# Nanobody variants against a halobacterial DUF6841 protein

The target is a DUF6841 domain-containing protein from Halobacteria. Its binding site combines a helical face with neighbouring strands and a short loop.

Target sequence: MDTERAVRKFVHDYGETFSDGDPEAVAANFHEPALLVAESVRTLETRDAVEDIFAAILDSLAERGYAYSEAEAVDVEVVADDRARGRVRWVRYTADDEVLERLVTTHVFRRTGDGWKMVVLLPHD

Starting nanobody: QLQLVESGGGLVQAGGSMRLSCAASRNIIPYSMGWHRQAPGKQRELVAKIDDDGTDYADSVKGRFTISRDNTKNTVYLQMNSLKVEDTAVYYCAARFEFLPVDYWGQGTQVTVSS

Here is the predicted structure of the unmutated complex.
């Protein structure tokens, strides 16, 4: 499987995992360490640290009626056999297929012995 | 839903001490936690906050108040020393996580400092 196709598959698989609502499963998609980049920069040293973050996010989304995500657009740039960056436009839906919210994320991906992982997550609008 | 419940408020003499607690219904590690206060007829103001980067305090309470947290108990504390009459207010616990569209607030606990 070529690198671009592998990274696109990883993004879609991550979206399905996120939709399942299990923070531990979501955290398994992250590199140790990883960076969460927003108003501040948070270094996530361990997968447990990532899990805590996504538990809070998924809990808040569940309170708002979240059911699943779709990647509306996926833009991948391969920079080496084991590194890529991506920009993903997500749509989050309710169980009734109504749009809950849209967001864009920018990523750095790295291939490890355990598969592809997100090293950087940068959510933006 | 993250729920925050304050306790420890009450009546205290000026110069005294009091410790407020804020119990969270879930893991607080992802959040920036803080204490705000609102005196009668005044706007709500930040008193202290704590996150992974450290603590921050309003100038009016520096050196007198200390915020801390115990992640194993999902609890945030405000130790208030050398209390003044002007510290009289309803104190609110707050939680903020920048990736969530809303802040979470407790119901508040009254602190009254008598001269």
């Amino acid at each position: 499987m070529d690198t671009e196709r592998a990274v696109r598959k990883f993004v879609h698989d991550y979206g399905e995992t996120f939709s399942d609502g299990d923070p531990e499963a979501v955290a398994a998609n992250f590199h140790e360490p990883a960076l969460l980049v927003a108003e501040s920069v948070r270094t996530l040293e361990t997968r447990d640290a990532v899990e805590d973050i996504f538990a809070a996010i998924l809990d808040s989304l569940a309170e708002r009626g979240y059911a699943y995500s779709e990647a509306e657009a996926v833009d991948v740039e391969v920079v080496a056999d084991d590194r890529a960056r991506g920009r993903v436009r997500w749509v989050r839906y309710t169980a009734d297929d109504e749009v809950l919210e849209r967001l864009v994320t920018t990523h750095v991906f790295r291939r490890t012995g355990d598969g592809w992982k997100m090293v950087v997550l940068l959510p933006h609008d | 839903q993250l729920q925050l419940v304050e306790s420890g408020g009450g009546l205290v003499q000026a110069g005294g001490s009091m410790r407020l607690s804020c119990a969270a219904s879930r893991n607080i590690i992802p959040y920036s936690m803080g204490w705000h206060r609102q005196a009668p007829g005044k706007q709500r103001e930040l008193v202290a906050k704590i996150d992974d980067d450290g603590t921050d305090y309003a100038d009016s309470v520096k050196g007198r108040f200390t915020i801390s947290r115990d992640n194993t108990k999902n609890t945030v504390y405000l130790q208030m020393n050398s209390l003044k009459v002007e510290d009289t207010a309803v104190y609110y616990c707050a939680a903020r996580f920048e990736f969530l569209p809303v802040d979470y607030w407790g119901q508040g606990t009254q602190v009254t400092v008598s001269s």

All structures and binding effects here are computed, and none comes from experiment. Numbering runs sequentially along each chain rather than following an antibody scheme. Each round mutates the template, meaning the best nanobody so far, and is compared with it.

## 1. Ile29Thr/Tyr104Arg

Ile29 in CDR1 grazes target Arg42 and Asp52, while Tyr104 in CDR3 grazes target Ser60 and Glu63. Computed binding is essentially unchanged, and the template stays. Thr29 remains marginal and Arg104 forms a salt bridge with target Glu63, but binder Leu100 loses its packing against target Ile57, possibly offsetting that gain.

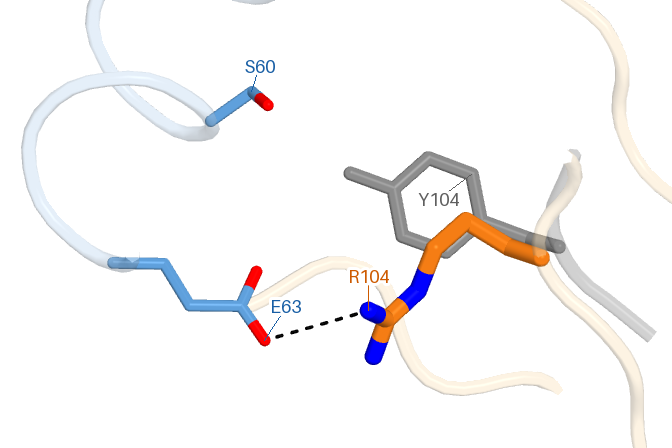
Tyr104Arg near target Ser60 and Glu63, with the old side chain gray, the new one orange and target residues blue. Each close-up shows one of several predicted models, with close polar atoms joined by dashes; the text goes by what most predictions agree on, which may be fewer bonds.

## 2. Glu98Tyr

Glu98 in CDR3 lies against target Glu39 and hydrogen-bonds to its backbone, despite their like charges. The mutation is predicted to weaken binding and is dropped. The variant cannot be placed reliably; losing the hydrogen bond may cost more than relieving repulsion saves.

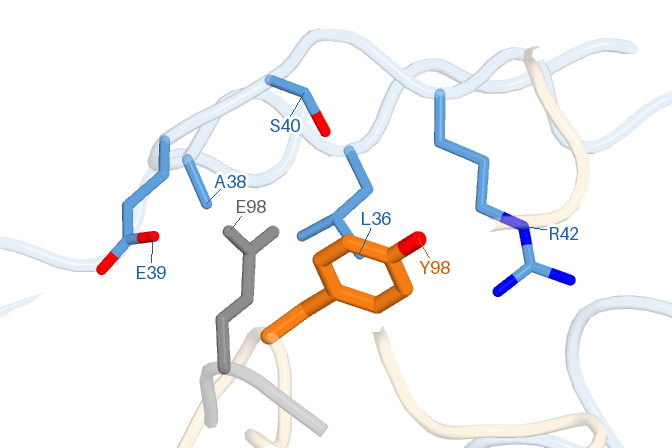
Glu98Tyr beside target Ala38, Glu39 and Ser40.

## 3. Phe97Trp

Phe97 in CDR3 rests on the target's helical Ile53, Ala56 and Ile57. Computed binding goes down, so phenylalanine stays. The new contacts are uncertain, but the larger indole may not fit this hydrophobic patch.

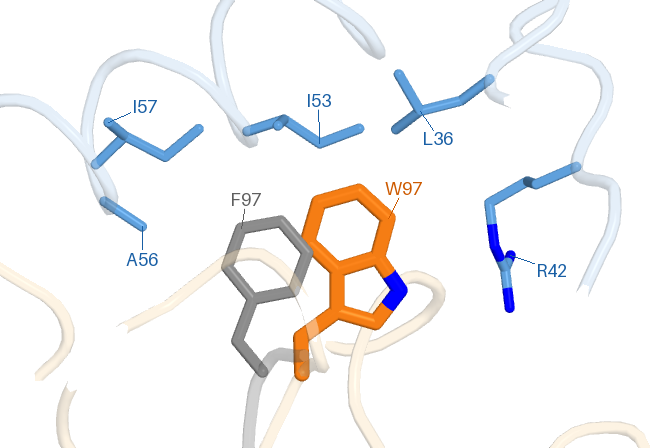
Phe97Trp with target Ile53, Ala56 and Ile57.

## 4. Glu98Phe

Phenylalanine replaces the glutamate that hydrogen-bonds to the backbone of target Glu39. The result is a predicted loss, leaving the template unchanged. No dependable pose emerges, though both aromatic substitutions suggest that a bulky ring suits this loop poorly.

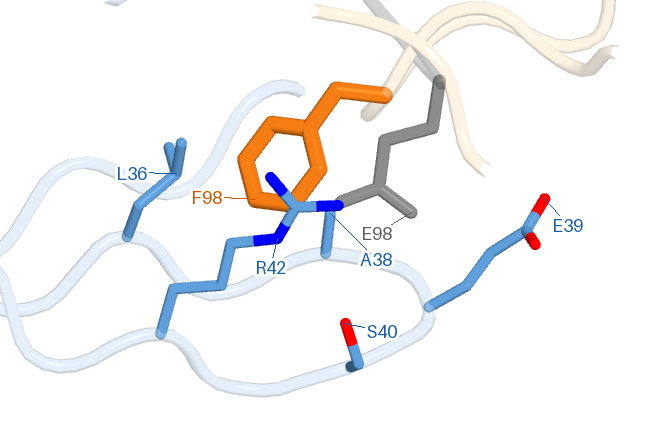
Glu98Phe near target Glu39, Ser40 and Arg42.

## 5. Pro30Asn/Asp52Glu

Pro30 in CDR1 contacts target Asp52, Ile53 and Ala56, and its backbone hydrogen-bonds to target Arg42. The binder's own Asp52, in CDR2, only brushes that arginine. Together the mutations are predicted to weaken binding, and neither is kept. The geometry is unresolved; losing proline's rigidity could matter, but the two effects cannot be separated.

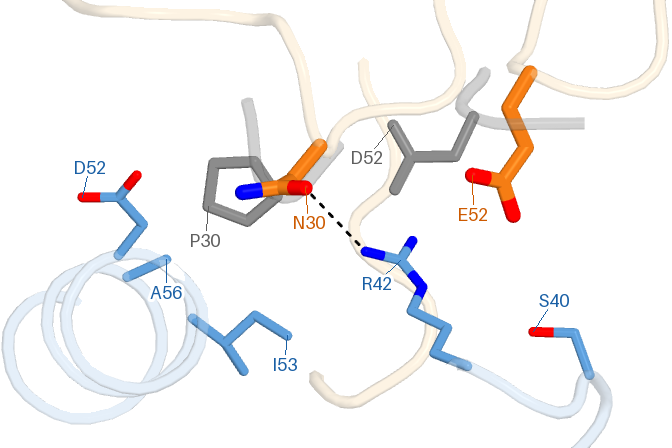
Pro30Asn/Asp52Glu with target Arg42, Asp52, Ile53 and Ala56.

## 6. Phe97Tyr

This mutation adds a hydroxyl to the ring lying on target Ile53, Ala56 and Ile57. Computed binding falls, and the template stands. Tyrosine's placement is unclear, but as with tryptophan, extra size and polarity may be unwelcome here.

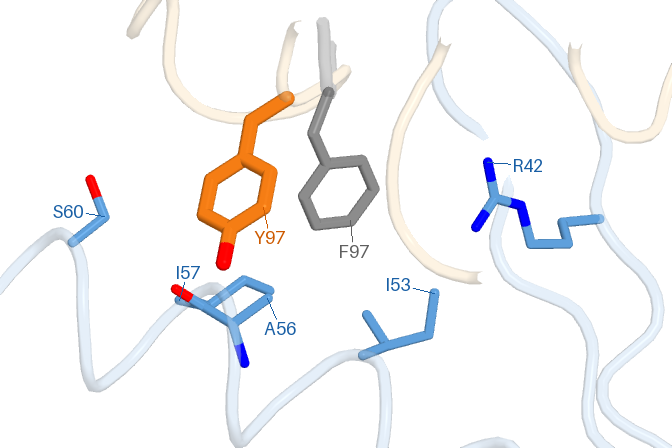
Phe97Tyr beside target Ile53, Ala56 and Ile57.

## 7. Pro30Phe/Leu100His

Pro30 sits against target Asp52, Ile53 and Ala56, and Leu100 in CDR3 against target Ile57 and Ser60. The pair gives a predicted loss and is set aside. With no trustworthy model of the complex, crowding by Phe30 is only one possible cause.

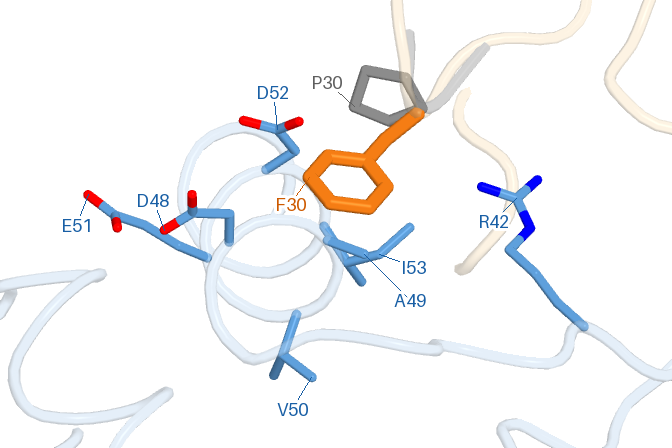
Pro30Phe, with the variant laid onto the template's pose, near target Arg42, Ala49, Asp52 and Ile53.

## 8. Ile29Tyr/Val102Thr

Ile29 hardly reaches target Arg42 and Asp52, and Val102 in CDR3 has no lasting target contact. Computed binding goes up, and this variant becomes the template. Tyr29 packs against target Arg42, Ala49, Asp52 and Ile53, and its backbone hydrogen-bonds to that arginine. Thr102 still makes no steady contact, which points to the broad tyrosine ring, although this round does not isolate it.

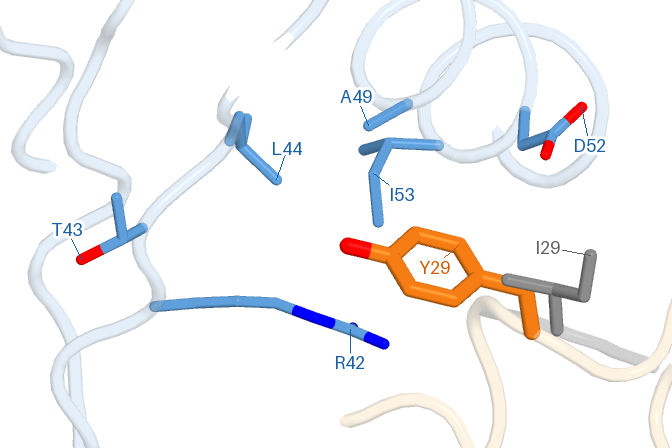
Ile29Tyr among target Arg42, Ala49, Asp52 and Ile53.

## 9. Asp52Trp

In the current template, binder Asp52 forms a salt bridge with target Arg42. Tryptophan brings a predicted gain and is carried forward. Trp52 packs against the same arginine, whose flat guanidinium group may profit more from an aromatic neighbour than from an ion pair competing with water.

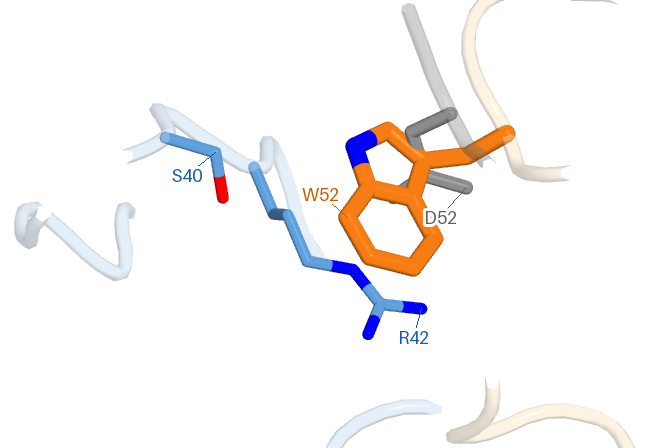
Binder Asp52Trp beside target Ser40 and Arg42.

## 10. Tyr29Ile

Tyr29, which covers target Ala49, Asp52 and Ile53, returns to isoleucine. This is predicted to weaken binding, so tyrosine stays. Ile29 only skims target Arg42 and Asp52. Because binder Thr102 is retained, the comparison isolates tyrosine's contribution, probably its longer reach across the helix.

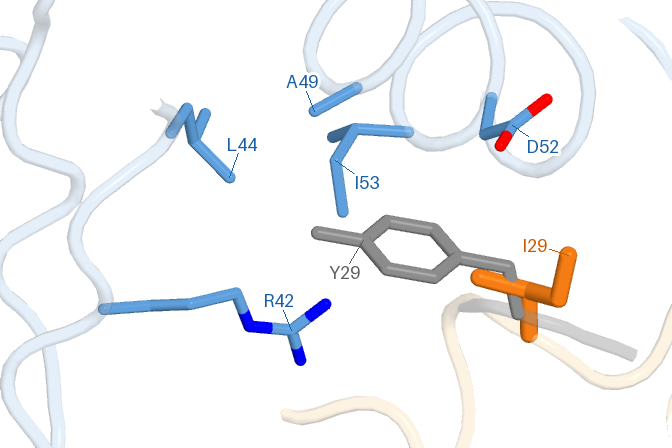
Tyr29Ile with target Arg42, Ala49, Asp52 and Ile53.

## 11. Arg26His/Glu98His

Arg26 in CDR1 makes a salt bridge with target Asp59, while Glu98 now hydrogen-bonds to target Ser40, close to Glu39. Computed binding goes down, and both mutations are discarded. His26 scarcely meets target Asp59, and His98 rests on target Ala38 and Pro123. That packing apparently fails to repay the lost polar interactions.

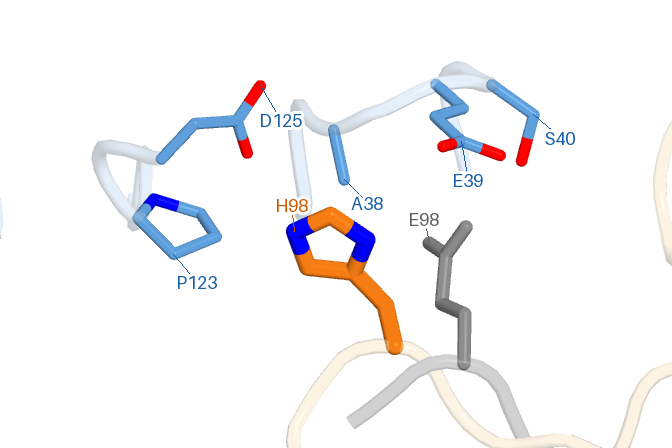
Glu98His near target Ala38, Glu39, Ser40 and Pro123.

## 12. Glu98Val/Leu100His

Glu98 hydrogen-bonds to target Ser40, and Leu100 leans on target Ile57 and Ser60. A large predicted loss follows, so the template is retained. The variant has no reliable pose. Valine's side chain cannot hydrogen-bond and histidine may fit the helix poorly, but neither is tested alone.

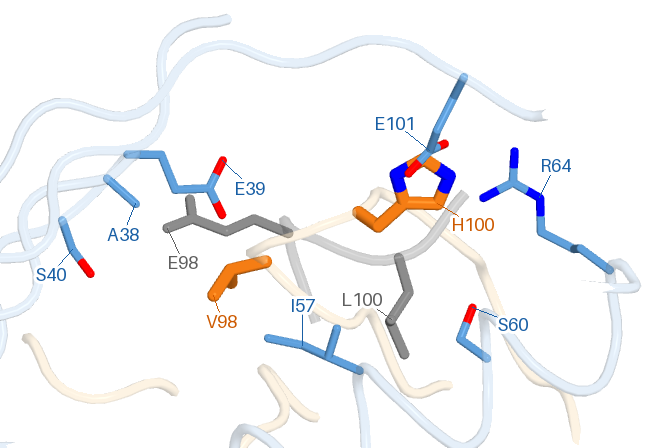
Glu98Val/Leu100His with target Glu39, Ser40, Ile57 and Ser60.

## 13. Tyr31Glu

Tyr31 in CDR1 lies over target Ala56. Computed binding drops sharply, and tyrosine is kept. The new contacts cannot be assigned, but swapping a ring for a carboxylate plausibly removes packing and brings negative charge toward an already acidic helix.

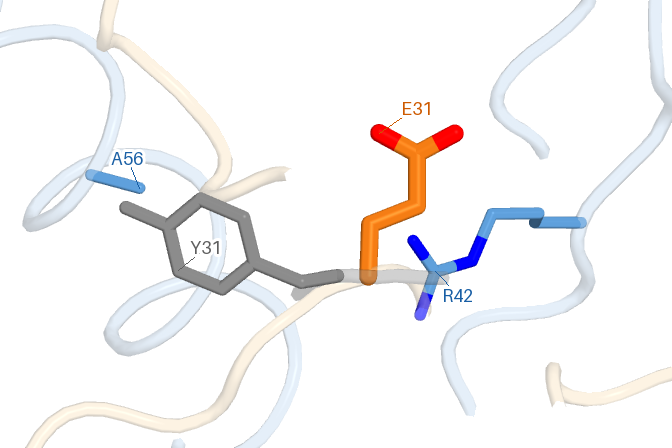
Tyr31Glu, with the variant laid onto the template's pose, near target Arg42 and Ala56.

## 14. Leu100Asp

Leu100 contacts target Ile57 and Ser60. Aspartate is predicted to strengthen binding and enters the template. Asp100 no longer packs against the isoleucine, but both touches and hydrogen-bonds to the serine. A compact side chain with a good local partner may matter more here than hydrophobic bulk.

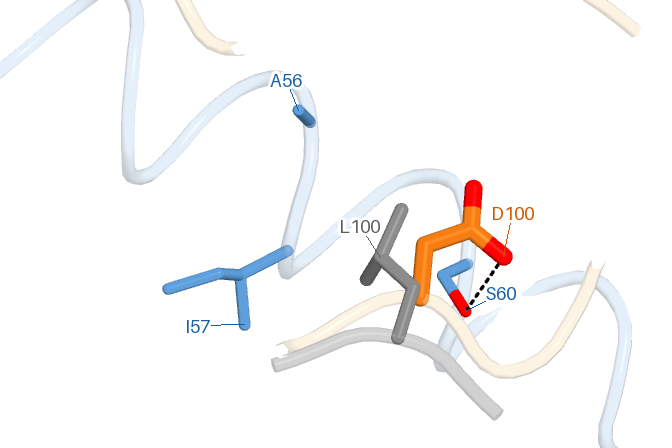
Leu100Asp beside target Ala56, Ile57 and Ser60.

## 15. Phe99Pro/Pro101Ile

In CDR3, Phe99 nestles against target Leu36, Ile57 and Pro123, and Pro101 against target Arg64. The predicted loss is large, and the pair is rejected. Pro99 and Ile101 make only glancing contact with target Leu36 and Glu39, respectively. Binder Glu98 gains hydrogen bonds to target Ser40, but binder Phe97 and Asp100 lose packing against target Ile53 and Ser60. Removing the aromatic ring while relocating a proline probably reshapes the loop.

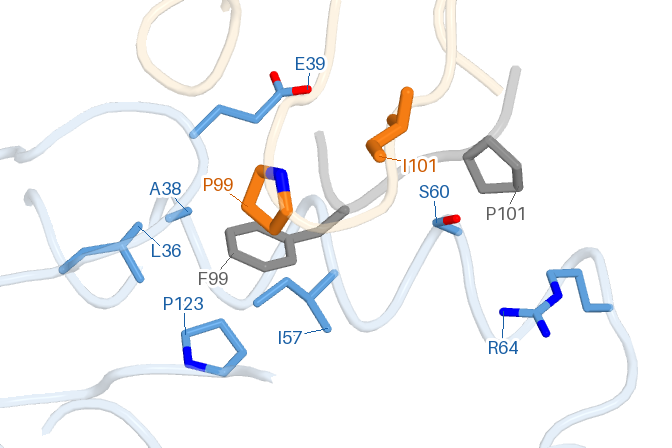
Phe99Pro/Pro101Ile with target Leu36, Glu39, Ile57, Arg64 and Pro123.

## 16. Phe97Leu/Asp100Pro

Phe97 covers target Ile53, Ala56 and Ile57, and Asp100 hydrogen-bonds to target Ser60. Computed binding rises, and both mutations are adopted. Leu97 keeps contact with target Ala56 and Ile57, while Pro100 meets target Ile57 and Leu61. Elsewhere in the binder, Glu98 gains hydrogen bonds to target Ser40, Phe99 trades target Leu36 and Ile57 for Leu103, and Pro101 leaves target Arg64. The loop seems to settle into a better fit, for which neither mutation alone can be credited.

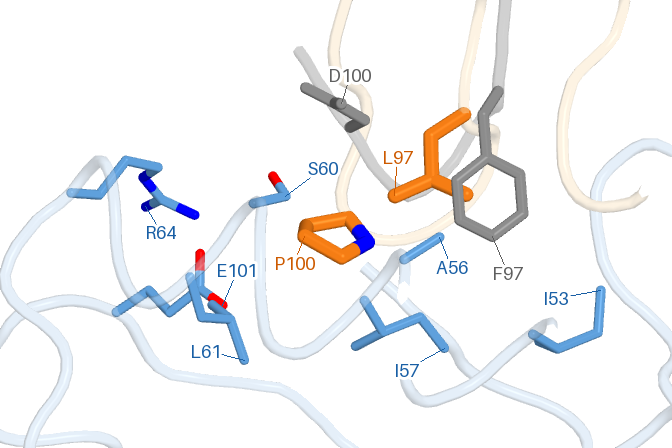
Phe97Leu/Asp100Pro along target Ile53, Ala56, Ile57, Ser60 and Leu61.

## The final design

The round 16 variant ranks highest, with a large predicted gain over the start. It carries Ile29Tyr/Asp52Trp/Phe97Leu/Leu100Pro/Val102Thr, and its interface is modelled with confidence.

Final nanobody: QLQLVESGGGLVQAGGSMRLSCAASRNIYPYSMGWHRQAPGKQRELVAKIDWDGTDYADSVKGRFTISRDNTKNTVYLQMNSLKVEDTAVYYCAARLEFPPTDYWGQGTQVTVSS

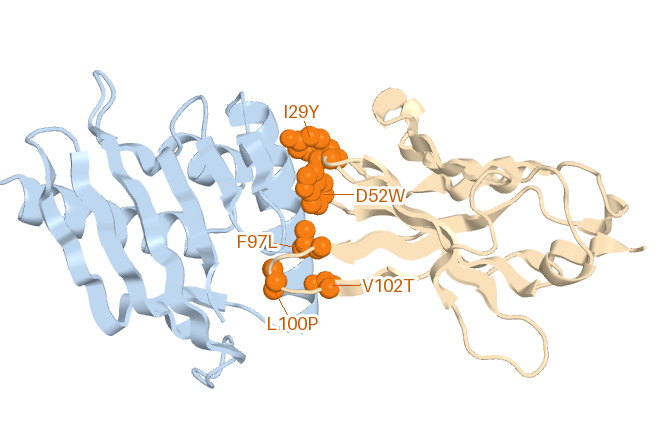
The final complex, with the target pale blue, the binder pale orange and side chains that differ from the start as orange spheres.

## What this target wants

In CDR1, the predictions favor Tyr29, Pro30 and Tyr31 covering the target helix from Ala49 to Ala56, with binder Arg26 pairing with target Asp59. In CDR2, they prefer tryptophan to aspartate at position 52, against target Arg42.

In CDR3, they favor a nonpolar residue no larger than phenylalanine at 97, glutamate at 98 for hydrogen bonding to the target loop, phenylalanine at 99 near target Pro123, and a compact residue at 100, best seen as proline paired with Leu97. Binder Arg96, Thr102 and Tyr104 add polar contacts to target Glu39, Ser60 and Glu63, respectively.

The predictions argue against an acid at binder position 31, tryptophan or tyrosine at 97, and aromatic rings at 98, even though these remove a like-charge pairing. Replacing Pro30 or Phe99, or placing histidine at 100, also looks unfavorable, though that evidence comes only from paired mutations.